Biochemist: The target is a carboxypeptidase regulatory-like domain-containing protein from Chloroflexota.

Target sequence: MAELDLRIRTASLGGFVSDAESELPIVGAKIDIVAGPEEFELKRRIKRQGVSEWEWKHRKERIDRTQSRKDGSYYFANLPPGQYHLRCVAQKREFHYEVAEAEGVIVSPIPEDIAPMTNFVLTPVKPE

Starting minibinder: SQLRKAEQILAQFDQFKNRSQAIFWIKFYIEDPEVIEQMERAKSKEEVRRILERYRDRLRAAQ

Predicted structure:
């Protein structure tokens, strides 16, 4: 029995990112937590202590940022329960997408609940 | 519980666009390795749904 097959990852929040016109998944979209409950904000503040603005901006692993995968999926783990505000941005070589936001996203305080699914359907912005 | 999780996933099942999205999401919560293996062999989102419904029904019968 493989050890990894027995380990269940729990997502606190997640979903899928897709292109509104093509309906294809968007890989590499950036999902940021703009705001969260007080417990999350405290965790973020602690993580930022002693970190320069440049280092924080360029840090690969942050509790408030994730990226979509090849299938468009994304998730955050270990989020405190409460209300979250998310922002999704994506860019391709020849164009970018309109910024999308999701407000009022609830992470349940009930431990056995599954994560809410929050999907982003992004509108491409192309040159005229 | 596994039953609660299966029921919650089924309640939002129509939000998945395809088989791959469904399997990705389900693998976070459903623990039975034989059920997961069946889903990986499934050819459609609808087949994944039916596998999960059978699992839910099995769990209901067992309580």

Structural biologist: Every structure and binding outcome here comes from computation rather than experiment.

Biochemist: What happens with Gln8Arg, Trp25Gln and Phe28Glu in the binder?

Structural biologist: Gln8 hydrogen-bonds to the target's Asp113 and Ile114 backbone. Trp25 lies against target Gly14, Ala115 and Met117, and Phe28 against Arg9, Ala11 and Tyr75. The variant is predicted to bind worse, with no reliable placement. Trading aromatic rings for polar groups probably costs nonpolar contact, though the substitutions can't be judged separately.

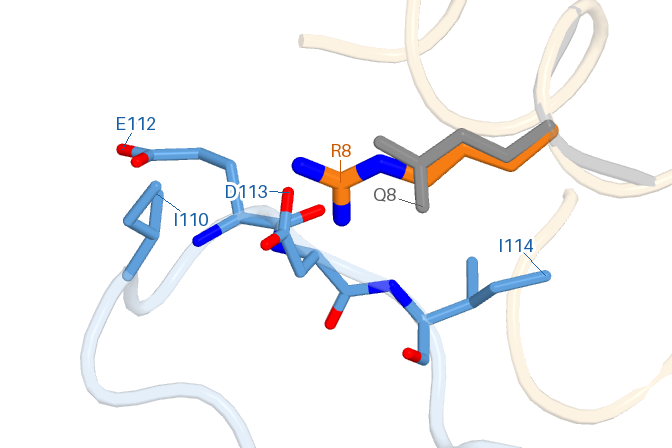
Gln8Arg, overlaid on the earlier pose near target Glu112, Asp113 and Ile114, with the old side chain gray, the new one orange and target residues blue. These views use one predicted model apiece and draw its polar contacts as dashes; the text goes by what most predictions agree on, which may be fewer bonds.

Biochemist: What about Glu31Ala?

Structural biologist: Glu31 is a loop residue with no lasting target contact. Predicted affinity is essentially unchanged, so the starting design stays. Alanine finds no partner either, and the binder's Tyr29 loses its hydrogen bond to the backbone of target Ala11, apparently at little cost.

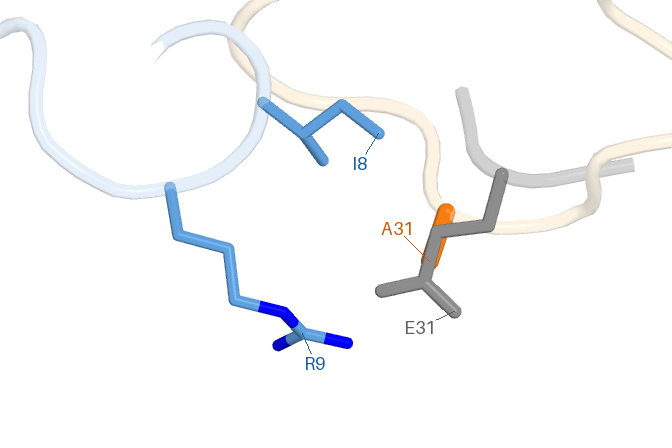
Glu31Ala, with target Ile8 and Arg9.

Biochemist: And Tyr29Phe?

Structural biologist: Tyr29, in the second helix, hydrogen-bonds to the backbone of target Ala11 and Ala115 and touches Ile114. Removing its hydroxyl is predicted to strengthen binding, making this the running best. Phe29 rests against Ala11 and Ile114, and binder Trp25 now reaches Ala11 too. Binder Gln8 trades its hydrogen bond to Asp113 for one to the Glu112 backbone. I infer that a plain ring suits this nonpolar spot, since a buried hydroxyl must repay the cost of shedding water.

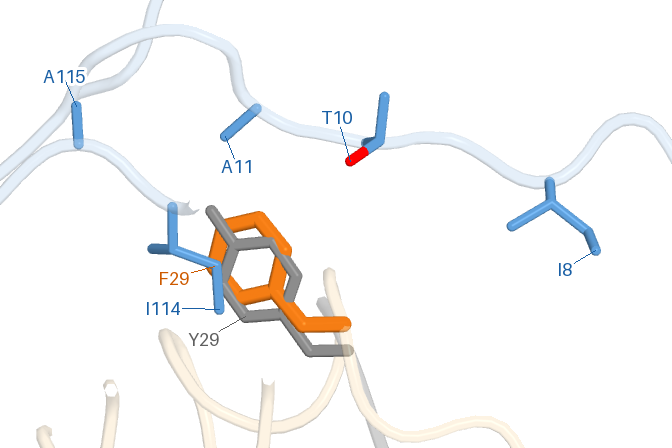
Tyr29Phe, with target Ala11, Ile114 and Ala115.

Biochemist: How do Gln8Glu, Phe28Tyr and Phe29Trp fare?

Structural biologist: Gln8 bonds to the backbone of target Glu112 and Ile114, Phe28 touches Thr10, Ala11 and Tyr75, and Phe29 meets Ala11 and Ile114. Predicted affinity is far lower, and no dependable arrangement emerges. Glutamate may be repelled by the acidic Glu112 and Asp113, or the larger rings may not fit.

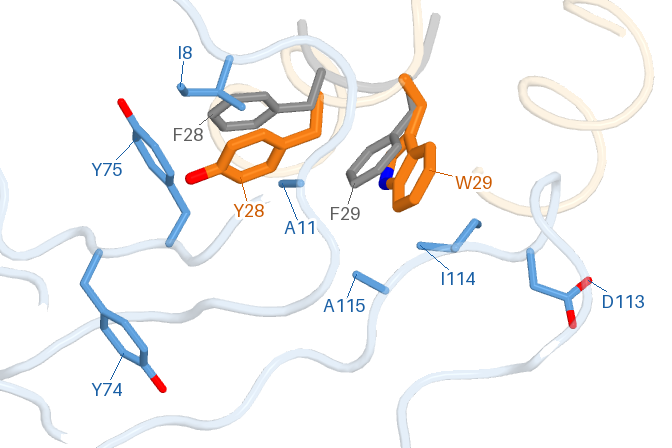
Phe28Tyr and Phe29Trp, with target Ala11, Tyr75 and Ile114.

Biochemist: What do Arg4Asn, Phe24Tyr and Trp25Phe do?

Structural biologist: Arg4 forms a salt bridge with target Asp113 and touches Glu112. Phe24 sits against the target's Phe16, Arg69 and Ser73, while Trp25 covers Ala11, Gly14 and Met117. The set is expected to hurt badly, and the binder's position becomes uncertain. The lost charge, added hydroxyl or smaller ring could each contribute.

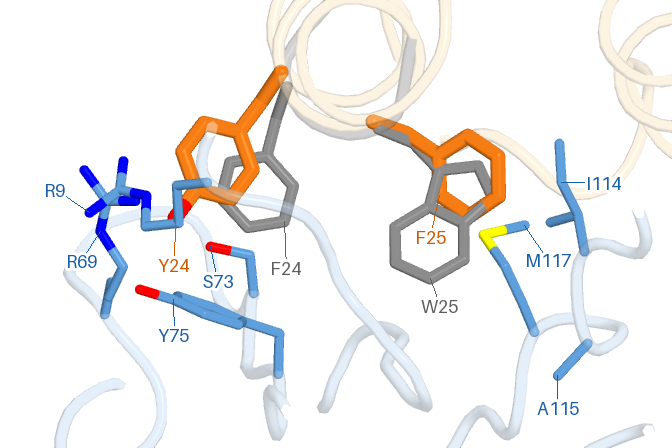
Trp25Phe and Phe24Tyr, overlaid on the earlier pose near target Arg69, Ser73 and Met117.

Biochemist: What does Lys5Ile do?

Structural biologist: Lys5, in the first helix, leans on target Glu112 and Ile114. This variant is predicted to bind much worse and has no trustworthy placement. It removes a positive charge beside an acidic loop, which may matter when nothing replaces that charge.

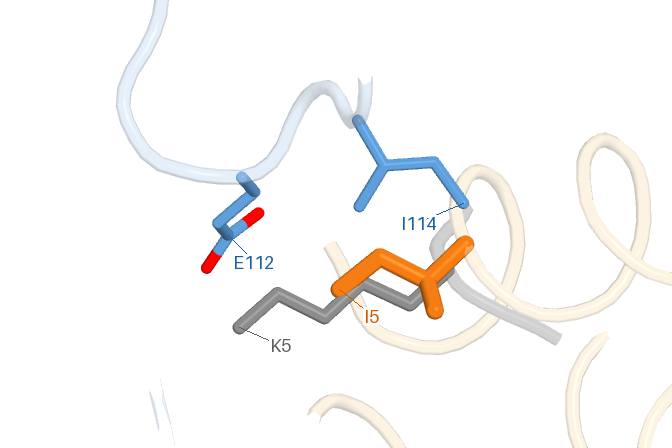
Lys5Ile, with target Glu112 and Ile114.

Biochemist: And Gln12Met, Gln15Arg and Phe28Leu?

Structural biologist: Gln12 hydrogen-bonds to the backbone of target Met117, Gln15 touches that same residue, and Phe28 contacts Thr10, Ala11 and Tyr75. Together they are predicted to weaken binding sharply, leaving the complex ill-defined. Methionine can't reproduce the amide's hydrogen bond, and leucine offers less surface than phenylalanine, but neither is isolated as the cause.

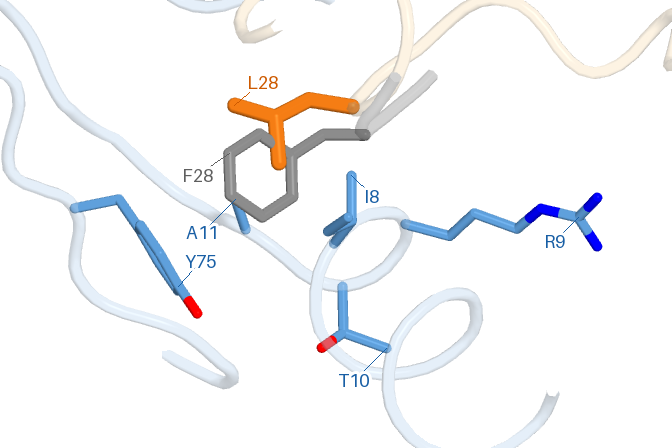
Phe28Leu, with target Thr10, Ala11 and Tyr75.

Biochemist: What if Lys5Ile comes with Gln8Lys and Ile30Val?

Structural biologist: Lys5 touches target Glu112 and Ile114, Gln8 bonds to the backbone of both, and Ile30 has no regular partner on the target. This combination is predicted to bind far better, and all three substitutions enter the running best.

Ile5 keeps the contacts of Lys5, while Lys8 touches Ile114 and forms a salt bridge with Asp113, which binder Arg4 gives up. Val30 stays out of contact. Binder Gln12 gains a hydrogen bond to the Ile114 backbone, and both it and Gln15 reach Pro116. Since Lys5Ile alone is expected to hurt, its companions evidently matter. Perhaps Lys8 restores the charge in a better place, letting isoleucine serve as a nonpolar partner for Ile114.

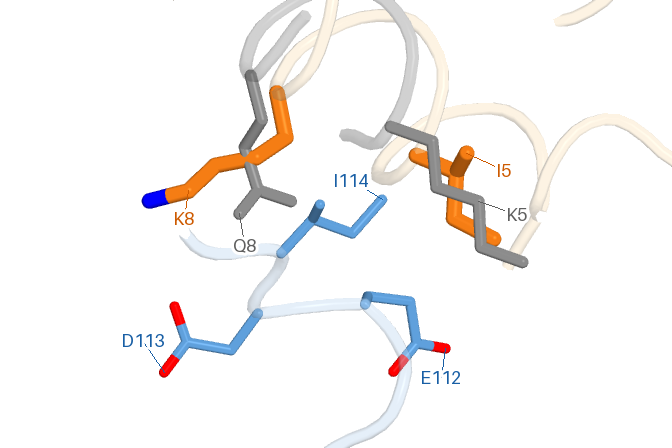
Gln8Lys and Lys5Ile, with target Glu112, Asp113 and Ile114.

Biochemist: Where do Ile5Tyr, Gln21Val and Phe28Asp lead?

Structural biologist: Ile5 contacts target Glu112 and Ile114, Gln21 rests on the target's Phe16, and Phe28 lies across Arg9, Ala11 and Tyr75. Predicted affinity is much lower, with no convincing binding mode. A short, charged aspartate seems a poor replacement for the ring, even near Arg9, though the other substitutions may share the blame.

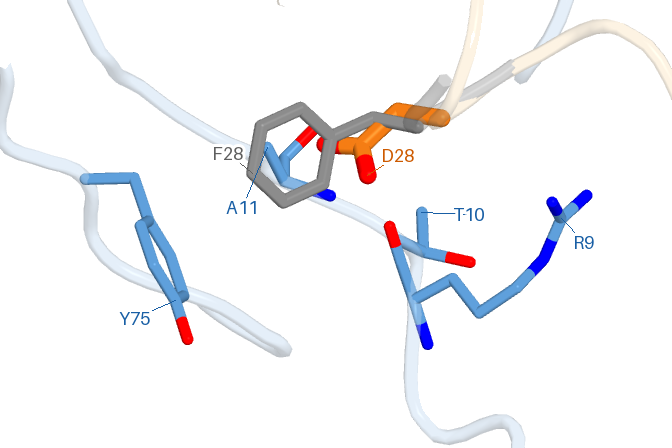
Phe28Asp, overlaid on the earlier pose near target Arg9, Ala11 and Tyr75.

Biochemist: What about Glu40Arg?

Structural biologist: Glu40, in the third helix, makes no persistent contact with the target. Reversing its charge is predicted to weaken binding greatly, and the binder can't be placed with confidence. The contacts don't explain this.

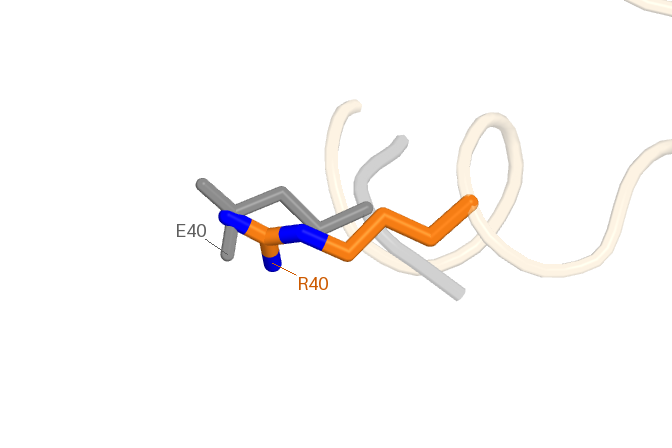
Glu40Arg, with no target residue close enough to draw.

Biochemist: How about Gln12Tyr, Lys17Leu and Phe24Ala?

Structural biologist: Gln12 bonds to the backbone of target Ile114 and touches Pro116. Lys17 bonds to the backbone of target Glu23, and Phe24 meets the target's Phe16, Ser73 and Tyr75. The variant is expected to bind far worse, with its position unresolved. It plausibly loses both backbone hydrogen bonds and leaves a gap against the target's strands.

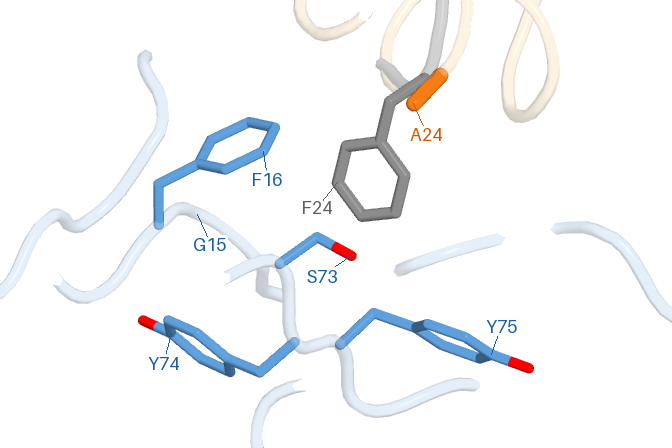
Phe24Ala, overlaid on the earlier pose near target Phe16, Ser73 and Tyr75.

Biochemist: And Gln12Ile, Phe24Met and Lys27Glu?

Structural biologist: Gln12 and Phe24 have the partners just described, while Lys27 has no steady one. These substitutions are expected to hurt severely, and no clear complex forms in the model. Isoleucine's side chain can't hydrogen-bond, and flexible methionine may replace a flat ring poorly. The charge reversal could also contribute.

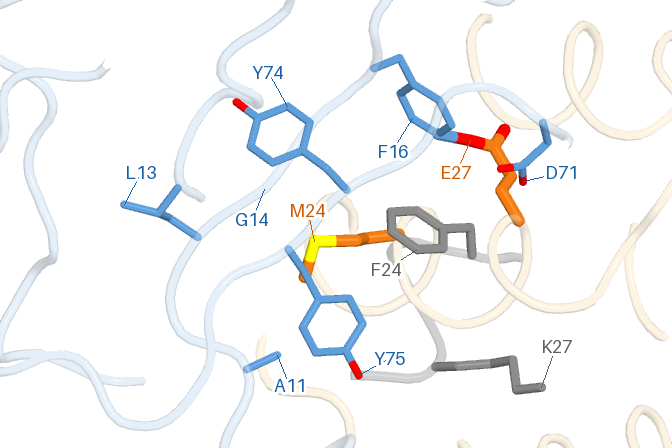
Phe24Met and Lys27Glu, with target Phe16, Tyr74 and Tyr75.

Biochemist: What comes of Lys8Gln, Ile26Ala and Ala62Glu?

Structural biologist: Lys8 pairs with target Asp113 and touches Ile114; Ile26 and Ala62 make no regular target contact. Predicted affinity falls a long way, and the placement is unreliable. Losing the salt bridge while keeping Ile5 echoes the lone Lys5Ile variant, although shrinking Ile26 might also loosen the binder's own fold.

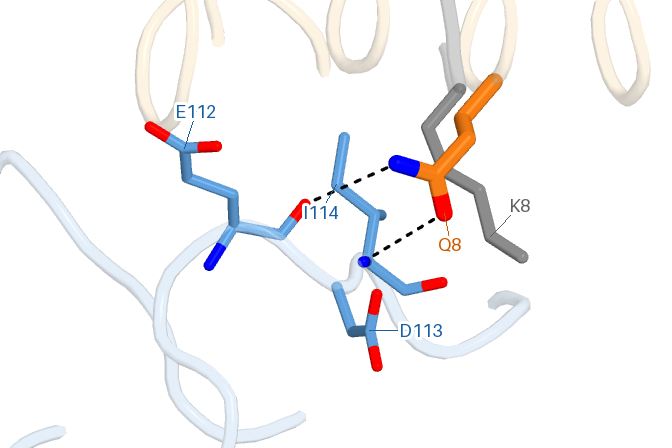
Lys8Gln, with target Glu112, Asp113 and Ile114.

Biochemist: What about Ile9Leu, Lys27Arg and Ile36Leu?

Structural biologist: The binder's Ile9 touches target Ile114, while Lys27 and Ile36 lack lasting target contacts. The variant is predicted to bind better and becomes the running best. Leu9 still meets Ile114, Arg27 and Leu36 gain no partners, and binder Gln12 loses its contact with Pro116. That doesn't account for the gain. Leucine generally favors helices more than isoleucine does, which might steady the binder, but no single substitution can take the credit.

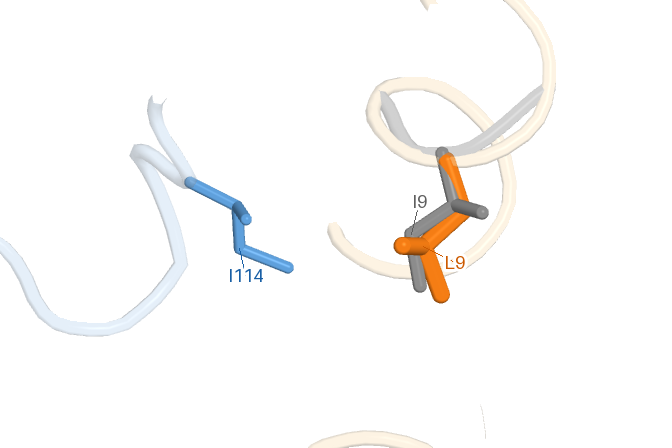
Ile9Leu, with target Ile114.

Biochemist: How does Glu31Ala behave in this background?

Structural biologist: Glu31 still has no consistent target contact. This time the substitution is predicted to weaken binding greatly. Ala31 makes no contact either, so the interface offers no explanation. A substitution that looks neutral in one design need not stay neutral in another.

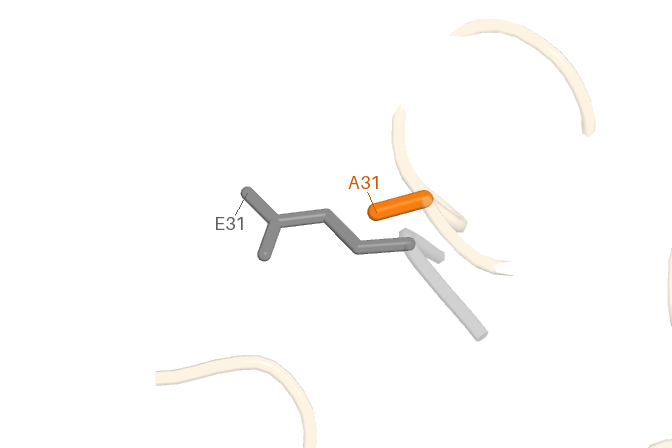
Glu31Ala, with no target residue within drawing range.

Biochemist: And Gln38Arg?

Structural biologist: Gln38 sits in the third helix without a steady target partner. Predicted affinity is about the same, and the substitution isn't carried forward. Arg38 also stays clear of the target, which probably explains the indifference.

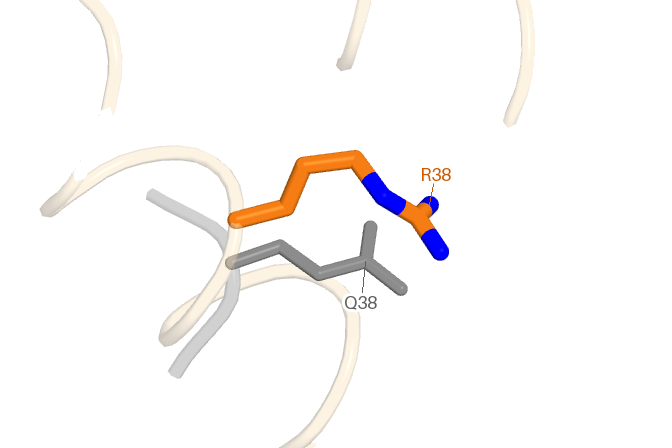
Gln38Arg, with no target residue near enough to show.

Biochemist: What happens with Gln15Ala, Trp25Lys and Phe29Met?

Structural biologist: Gln15 touches target Pro116 and Met117 and bonds to the Met117 backbone. Trp25 spans Ala11, Leu13, Gly14, Ile114 and Met117, and Phe29 meets Ile114. The variant is predicted to bind far worse, with no credible docked position. Putting a charge where tryptophan covers a nonpolar patch is a likely cause, though the other substitutions also remove a hydrogen bond and a ring.

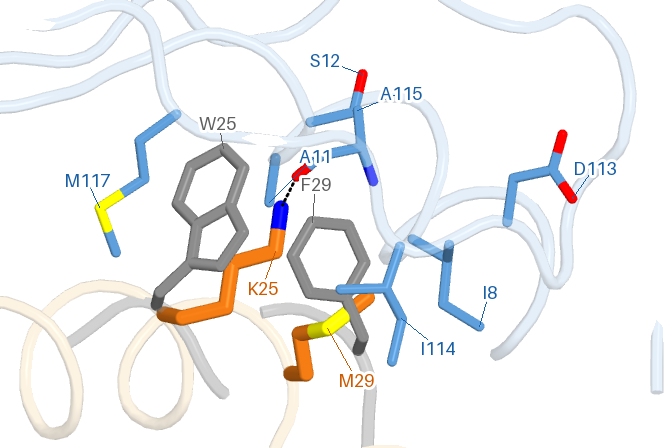
Trp25Lys and Phe29Met, with target Ala11, Ile114 and Met117.

Biochemist: Which design is best overall?

Structural biologist: The one carrying Lys5Ile, Gln8Lys, Ile9Leu, Lys27Arg, Tyr29Phe, Ile30Val and Ile36Leu. It is predicted to bind far better than the start, and its interface is modelled with confidence.

Final sequence: SQLRIAEKLLAQFDQFKNRSQAIFWIRFFVEDPEVLEQMERAKSKEEVRRILERYRDRLRAAQ

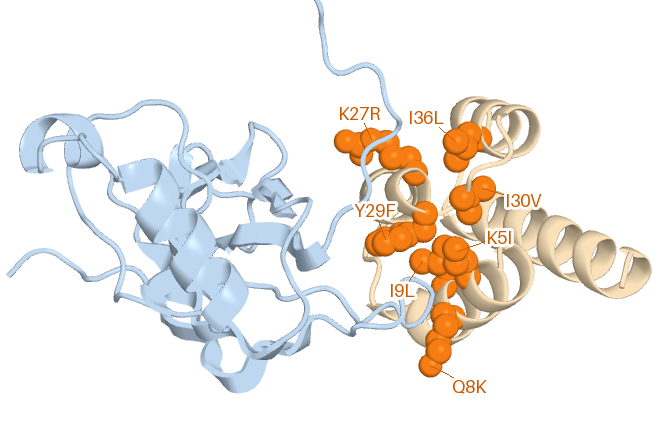
The final complex, with the target pale blue, the binder pale orange and side chains that differ from the start as orange spheres.

Biochemist: So what does this target want from a binder?

Structural biologist: The predictions favor an aromatic face on the binder's second helix: Phe24 against the target's Phe16 and Ser73, Trp25 across the patch between Ala11 and Met117, and Phe28 against Arg9 through Ala11 and Tyr75. At position 29, beside target Ile114, they prefer phenylalanine to tyrosine.

On the first helix, they favor nonpolar Ile5 and Leu9 around Ile114, with positive Lys8 pairing with target Asp113. The amides of Gln12 and Gln15 supply hydrogen bonds to the Ile114 and Met117 backbone.

They disfavor Ile5 without the accompanying changes, and variants that replace those glutamines or make the aromatic positions smaller or more polar, although that evidence mostly comes from combined substitutions. They also argue for keeping binder Glu31 and Glu40, even though neither holds a steady contact with the target.